Researcher: The target is a galectin from Unidentata, possibly just one domain of the protein.

Target sequence: MDPVLGSALIDPWTRFHAKPMNGLVATDFVLMHGDTVQVKGRISPDAKDFVVHLGRDRDNLILHFNARFDYQTDENTILNTIVCNSLQDSVWGKEQRITDFPFEQGAKVQLSFIFLSAEIKVKLAEGHEFTFPNRLGLKTISYIKVEGDFRIRALKFL

Starting minibinder: MIRRTISTEVNSEDEVEDGADHLLEIASGMEGLQPKNVSLRESEDGDIYTIELIVGEADEDVSDEEQNAEIYEQVKEQLKQL

Modeller: Every structure and effect on binding here is a computed guess, presumably a reasonable one, rather than a measurement.

Researcher: Binder Arg4 lies against target Phe29 and Phe157, and Ser7 pairs backbones with target Val25. Would Arg4→Glu with Ser7→Trp be a step backward?

Modeller: Yes, predicted binding worsens greatly. Those contacts survive, and Trp7 adds packing against target Val25, so no lost contact explains it. Glutamate may be unwelcome near the target's acidic Asp28.

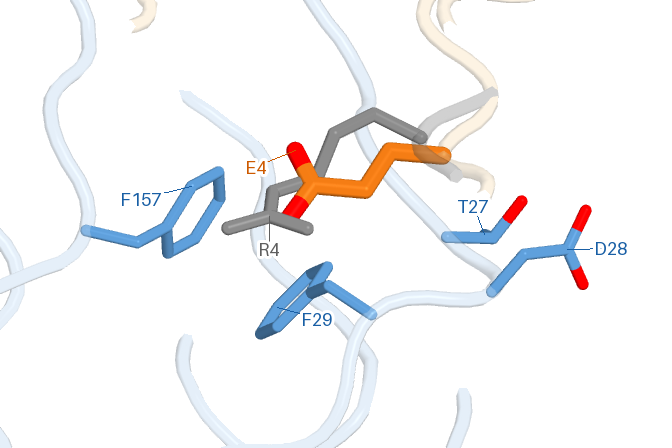
Arg4→Glu, with the old side chain gray, the new one orange, and target Asp28, Phe29 and Phe157 blue. Here and below, any dashes link polar atoms that lie close in one sampled model; the text follows the consensus of the predictions, so the two can differ.

Researcher: Binder Glu9 grazes target Asn22, while His22 touches target Arg151 and hydrogen-bonds to the Ile152 backbone. Do Glu9→Thr and His22→Phe hurt the starting design?

Modeller: No, they are predicted to help, and this mutant becomes the working design. Thr9 hydrogen-bonds to target Asn22, including backbone to backbone, and Phe22 nestles against target Met21, Leu24 and Ile152. Binder Asn11 also bonds to target Asn22, and binder Glu15 and Asp18 reach target Pro20. Longer strand pairing and a nonpolar ring on a greasy patch could both contribute.

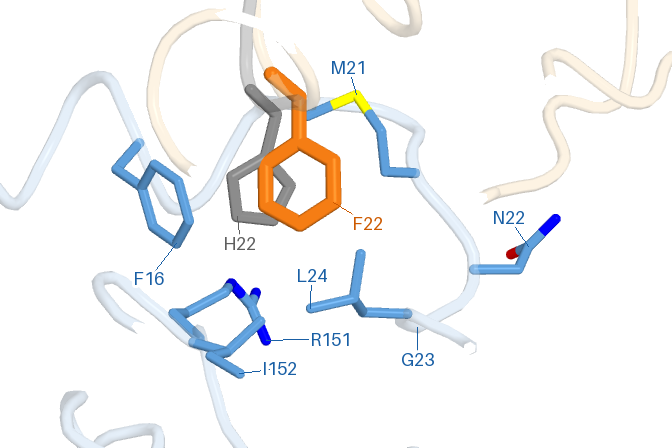
His22→Phe among target Met21, Leu24, Arg151 and Ile152.

Researcher: Binder Thr5 hydrogen-bonds to target Thr27 and Asp28, Thr8 bonds to the target's Gly23 backbone, and Phe22 covers that patch. Is the working design improved by Thr5→Ser, Thr8→Tyr and Phe22→Tyr?

Modeller: It appears not; modelled binding is far worse. Ser5 loses the bond to target Asp28, and Tyr22 bonds to the target's Ile152 backbone, leaving Met21 and Leu24. Tyr8 bonds to target Asn22, while binder Thr9 switches to target Gly23. The tyrosines may be trading a snug fit for new hydrogen bonds.

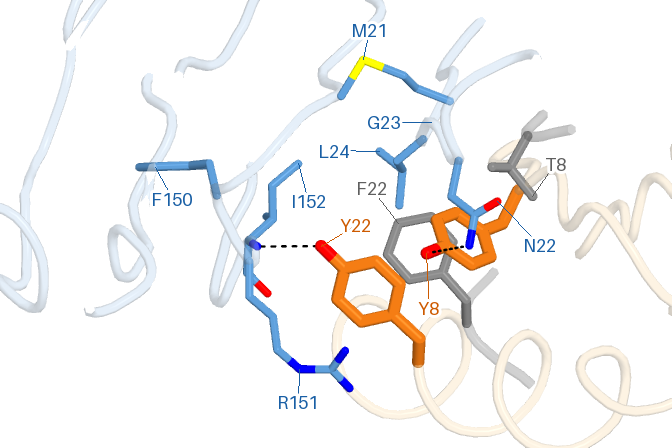
Phe22→Tyr and Thr8→Tyr beside target Asn22, Gly23, Arg151 and Ile152.

Researcher: Binder Thr5 bonds to target Asp28, and Thr9 to target Asn22. Would Thr5→Asp with Thr9→Leu set the binder back?

Modeller: Yes, predicted binding worsens. Asp5 keeps its backbone pairing but puts a negative charge beside target Asp28. Leu9 merely brushes target Pro20, and the bonds to target Asn22 disappear. Repulsion and a looser hold on that loop probably both matter.

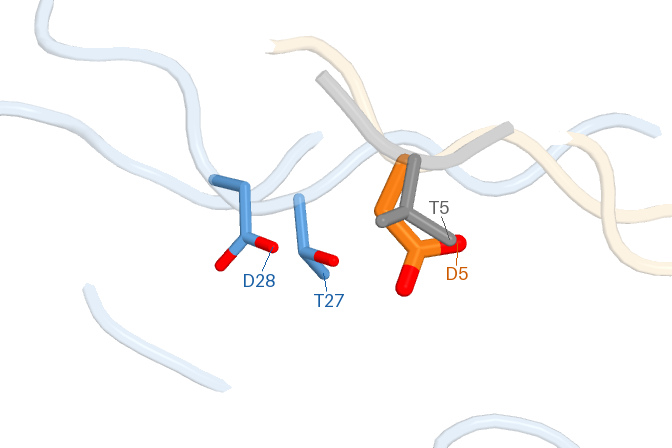
Thr5→Asp near target Thr27 and Asp28, with the old binder laid onto the new pose.

Researcher: Binder Arg4 meets target Phe29 and Phe157, Glu15 rests on target Pro20, and Gly29 skims target Lys156. Do Arg4→Lys, Glu15→Pro and Gly29→Met hurt binding?

Modeller: Yes, badly, in the prediction. Lys4 keeps both contacts and Met29 reaches target Ala154, but Pro15 leaves the target, and binder Val10, Asn11 and Asp18 lose contacts too. Proline, lacking a backbone NH, may disturb the helix, though its effect isn't isolated.

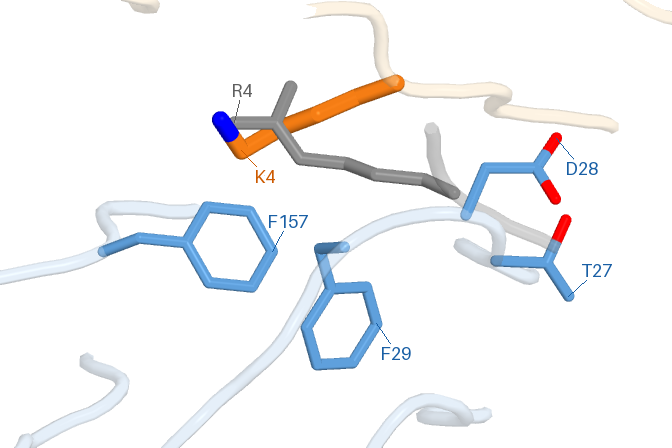
Arg4→Lys beside target Phe29 and Phe157.

Researcher: Binder Phe22 sits against target Met21, Leu24 and Ile152, and Leu23 just reaches target Leu24. Is the binder improved by Phe22→Gln and Leu23→Gln?

Modeller: It appears not; computed binding falls sharply. Gln22 lies against target Pro20 and Met21, giving up Leu24 and Ile152, while Gln23 makes only glancing contact. Polar amides are probably poor cover for this nonpolar surface.

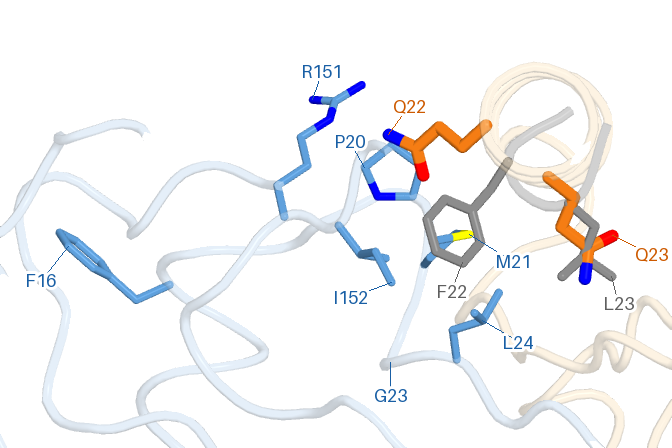
Phe22→Gln and Leu23→Gln with target Pro20, Met21, Leu24 and Ile152.

Researcher: Binder Ile6 touches target Ala26, and Phe22 spans the nonpolar patch. Would Ile6→Val with Phe22→Ile be a step backward?

Modeller: Yes, a large one for predicted binding. Val6 still touches target Ala26, but Ile22 reaches only target Met21. Being hydrophobic seems insufficient here; the patch may need the reach of a broad, flat ring.

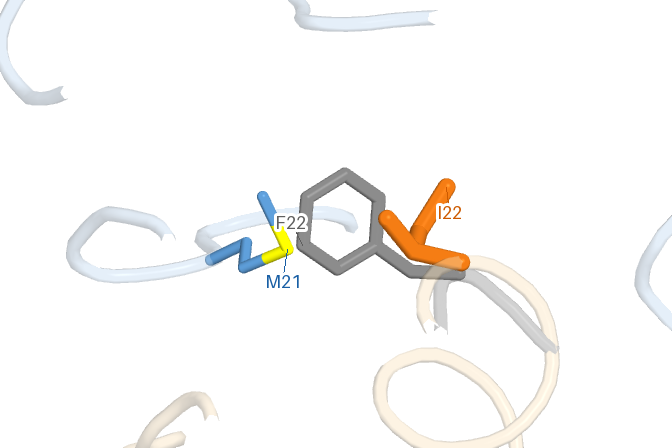
Phe22→Ile beside target Met21, with the old binder laid onto the new pose.

Researcher: Binder Thr5 bonds to target Thr27 and Asp28, and Ile26 presses against target Leu24, Ile152 and Arg153. Do Thr5→Ile and Ile26→Arg hurt binding?

Modeller: Yes, the expected harm is severe. The mutant can't be placed reliably, so its contacts are unknown. Isoleucine has no hydroxyl to offer target Asp28, and arginine would bring positive charge near target Arg153; either could be responsible.

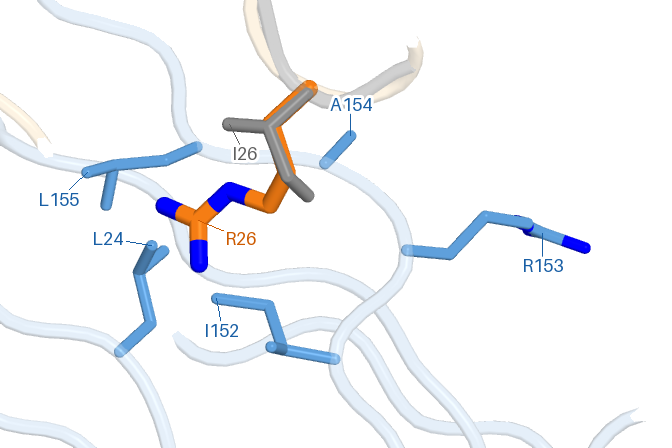
Ile26→Arg, laid onto the earlier design's pose, near target Leu24, Ile152 and Arg153.

Researcher: Binder Thr9 holds target Asn22, and Val10 touches target Pro20 and Met21. Is the binder improved by Thr9→Asn and Val10→Trp?

Modeller: Apparently not; predicted binding is much weaker. Asn9 makes no lasting contact, Trp10 keeps only target Met21, and binder Glu15 and Asp18 leave target Pro20. The bulky tryptophan may push this end away, or asparagine may suit the strand less than threonine does.

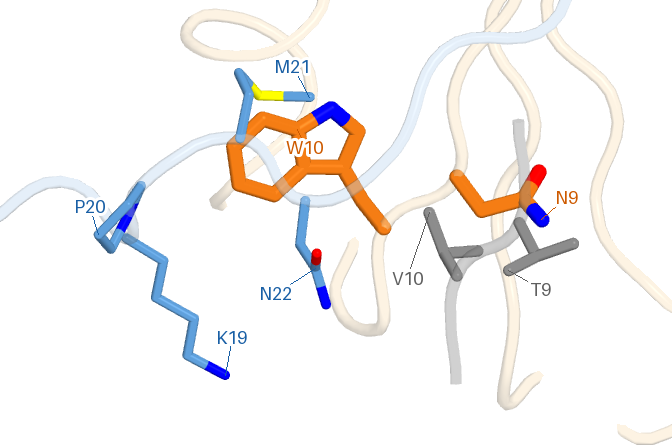
Thr9→Asn and Val10→Trp alongside target Pro20, Met21 and Asn22.

Researcher: Binder Thr8 contacts target Met21 and Gly23, Glu15 meets target Pro20, and Phe22 covers the patch. Would Thr8→Asp, Glu15→Asn and Phe22→Tyr be a setback?

Modeller: Yes, modelled binding worsens greatly. Asp8 only skims the target, Asn15 loses contact, and binder Thr9 lets go of target Asn22. Tyr22 again bonds to the target's Ile152 backbone and leaves Met21 and Leu24, suggesting that its hydroxyl draws the ring out of position.

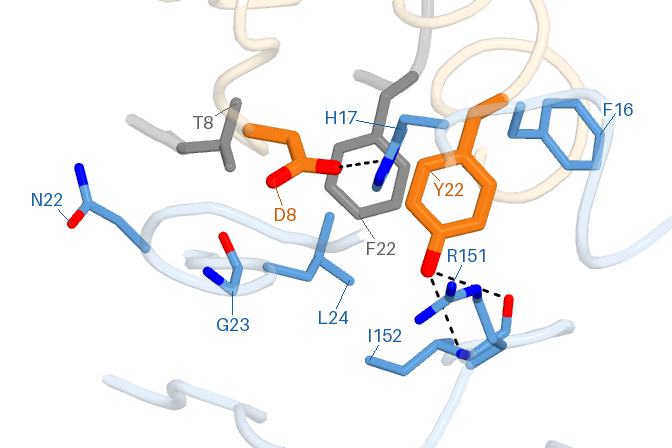
Phe22→Tyr and Thr8→Asp with target His17, Gly23, Leu24 and Ile152.

Researcher: Binder Arg4 touches target Phe29 and Phe157, Asn11 bonds to target Asn22, and Phe22 fills the patch. Do Arg4→Asp, Asn11→Lys and Phe22→Ser hurt binding?

Modeller: Yes, a heavy loss is predicted. Asp4 retains only target Phe29, Lys11 finds no steady partner, and Ser22 retains only target Met21. The two shorter side chains probably leave nonpolar surface uncovered.

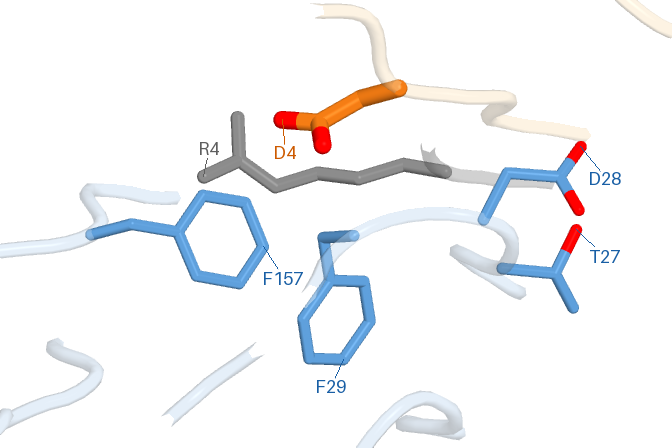
Arg4→Asp near target Asp28, Phe29 and Phe157.

Researcher: Binder Met1 has no stable contact, Arg4 lies on target Phe29 and Phe157, and Ile6 on target Ala26. Is the binder improved by Met1→Leu, Arg4→Val and Ile6→Leu?

Modeller: It appears so; predicted binding improves, and all three mutations join the working design. Leu1 now covers both target phenylalanines, Val4 touches target Phe29, and Leu6 keeps target Ala26. Those rings plausibly prefer nonpolar neighbours to a charged arginine, but no single mutation can take the credit.

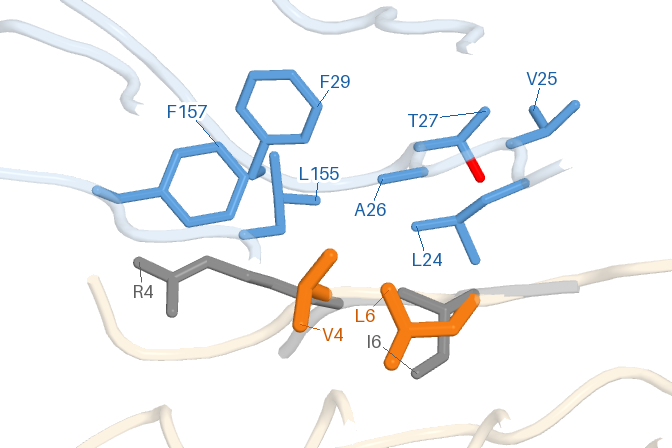
Arg4→Val and Ile6→Leu by target Ala26, Phe29 and Phe157, with the old binder laid onto the new pose.

Researcher: Binder Thr5 bonds to target Thr27 and Asp28, while Gly19 and Leu23 graze target Met21 and Leu24, respectively. Would Thr5→Val, Gly19→Ser and Leu23→Glu be a step backward?

Modeller: Yes, computed binding is far worse, with no trustworthy pose to inspect. Valine mimics threonine's shape but lacks its hydroxyl, and a charge replacing Leu23 might unsettle the binder's own packing. Both explanations are conjecture.

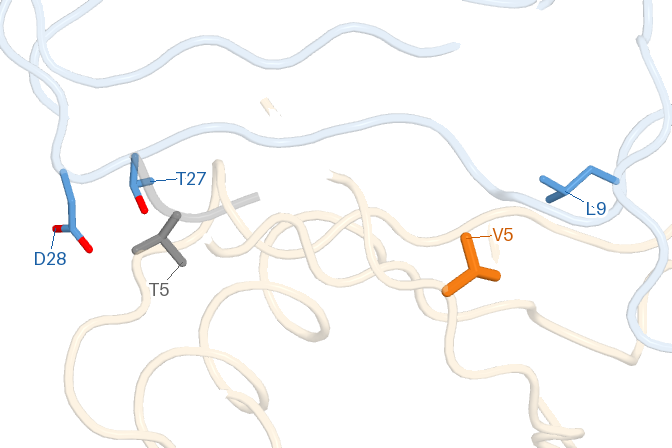
Thr5→Val, laid onto the earlier design's pose, near target Thr27 and Asp28.

Researcher: Binder Leu6 touches target Ala26, Thr8 contacts target Met21 and Gly23, and Asp14 has no regular target partner. Do Leu6→Val, Thr8→Tyr and Asp14→Phe hurt binding?

Modeller: Yes, predicted binding suffers greatly, and the placement is too uncertain to give contacts. Tyr8 also appeared in an earlier poor mutant, hinting that a large ring fits badly here, though both cases include other mutations.

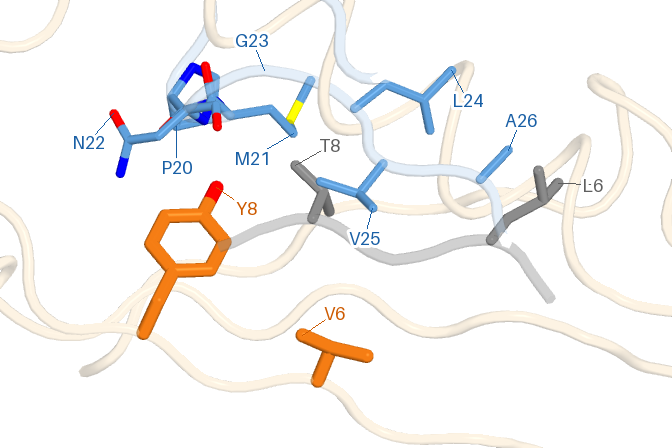
Thr8→Tyr and Leu6→Val, laid onto the earlier design's pose, beside target Met21, Gly23 and Ala26.

Researcher: Binder Thr8 and Thr9 bond to target Gly23 and Asn22, and binder Glu25 forms a salt bridge with target Arg153. Is the binder improved by Thr8→Leu, Thr9→Ser and Glu25→Asp?

Modeller: It appears not; modelled binding worsens. Leu8 and Ser9 only brush the target loop, and Asp25 loses the salt bridge, perhaps being too short. Serine retains a hydroxyl, so threonine's strand-favoring branched shape may also matter.

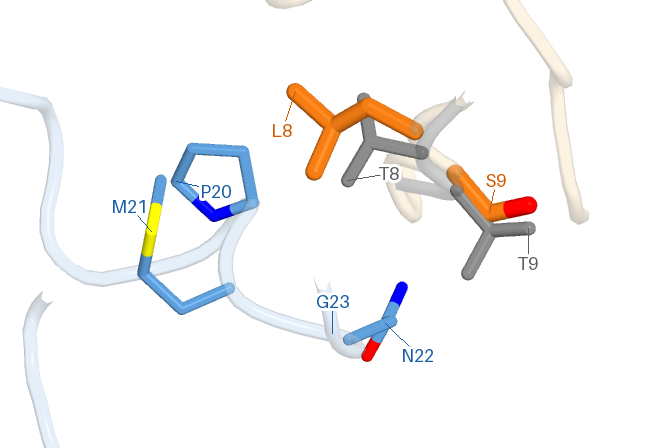
Thr9→Ser and Thr8→Leu along target Pro20, Met21, Asn22 and Gly23.

Researcher: Binder Ile26 contacts target Leu24, Ile152, Arg153 and Ala154, and binder Met30 rests on target Leu155. Would Ile26→Met with Met30→Ile be a step backward?

Modeller: No, the prediction is more like standing still, so neither is kept. Met26 touches the same residues, and Ile30 exchanges target Leu155 for Phe157. These nonpolar replacements seem to provide comparable packing.

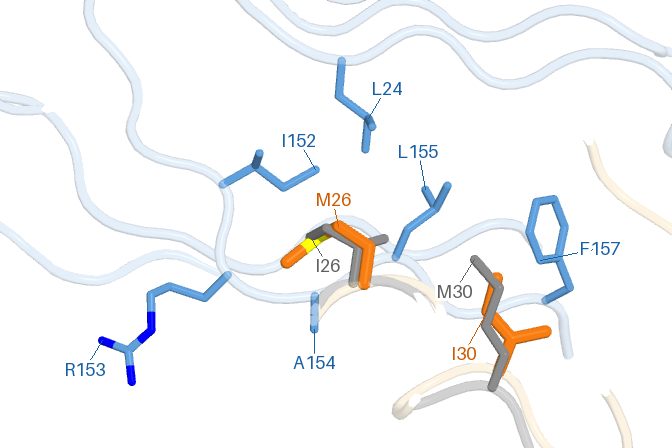
Ile26→Met and Met30→Ile with target Leu24, Ile152, Leu155 and Phe157.

Researcher: Binder Leu6 meets target Ala26, and Phe22 meets target Met21, Leu24 and Ile152. Do Leu6→Val and Phe22→Arg hurt binding?

Modeller: Yes, predicted binding drops steeply, and the binder shifts. Val6 moves onto target Leu24, while Arg22 leaves the patch and lies against target Arg151. Lost nonpolar packing and neighbouring positive charges are the likely costs.

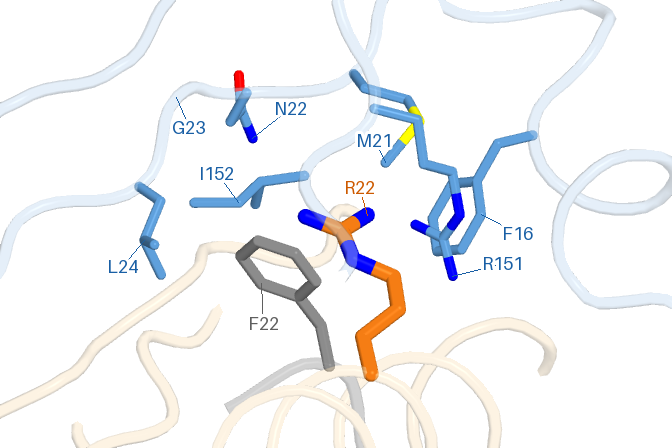
Phe22→Arg among target Met21, Leu24, Arg151 and Ile152.

Researcher: Binder Ser7 pairs backbones with target Val25, and Tyr72, in the second helix, has no steady hold on the target. Is the binder improved by Ser7→Glu and Tyr72→His?

Modeller: It appears not; predicted binding is essentially unchanged, and the working design stays. Glu7 keeps the pairing and His72 gains no contact. A bond made through the backbone presumably tolerates this side-chain swap.

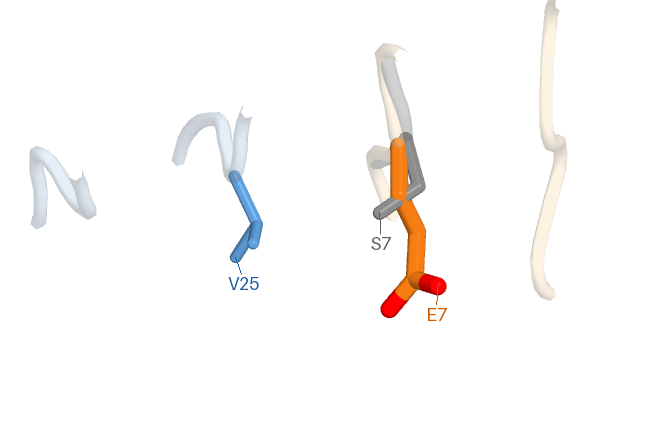
Ser7→Glu beside target Val25.

Researcher: Which design is best overall?

Modeller: The working design, carrying Met1→Leu, Arg4→Val, Ile6→Leu, Glu9→Thr and His22→Phe. It is predicted to bind far better than the start, with a confidently modelled interface.

Its sequence: LIRVTLSTTVNSEDEVEDGADFLLEIASGMEGLQPKNVSLRESEDGDIYTIELIVGEADEDVSDEEQNAEIYEQVKEQLKQL

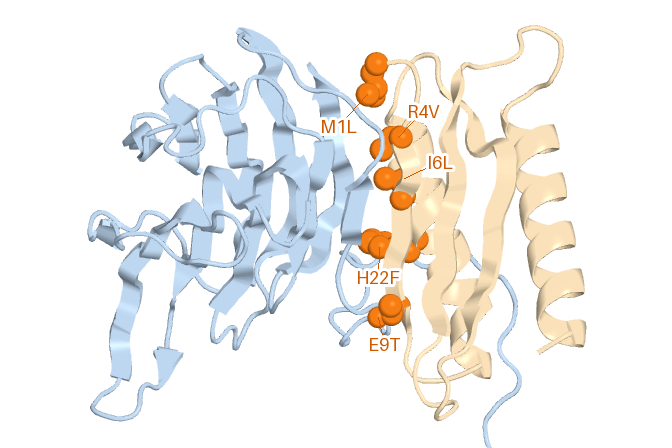
The whole final complex, with the target pale blue, the binder pale orange, and side chains that differ from the start as orange spheres.

Researcher: What does this target want from a binder?

Modeller: The predictions favor a binder strand that pairs with the target backbone at Thr27, Val25 and Asn22. Threonine suits binder positions 5, 8 and 9, offering hydrogen bonds to target Asp28, Gly23 and Asn22. Nonpolar side chains at binder positions 1, 4 and 6 cover target Phe29, Phe157 and Ala26.

On the binder helix, they favor phenylalanine at 22 against target Met21, Leu24 and Ile152, isoleucine or methionine at 26, and glutamate at 25 to reach target Arg153.

They disfavor replacing those threonines, putting smaller or more polar residues at binder position 22, adding proline to the helix, and placing like charges near target Asp28, Arg151 or Arg153. Because the mutations come in groups, each single-position preference remains an inference.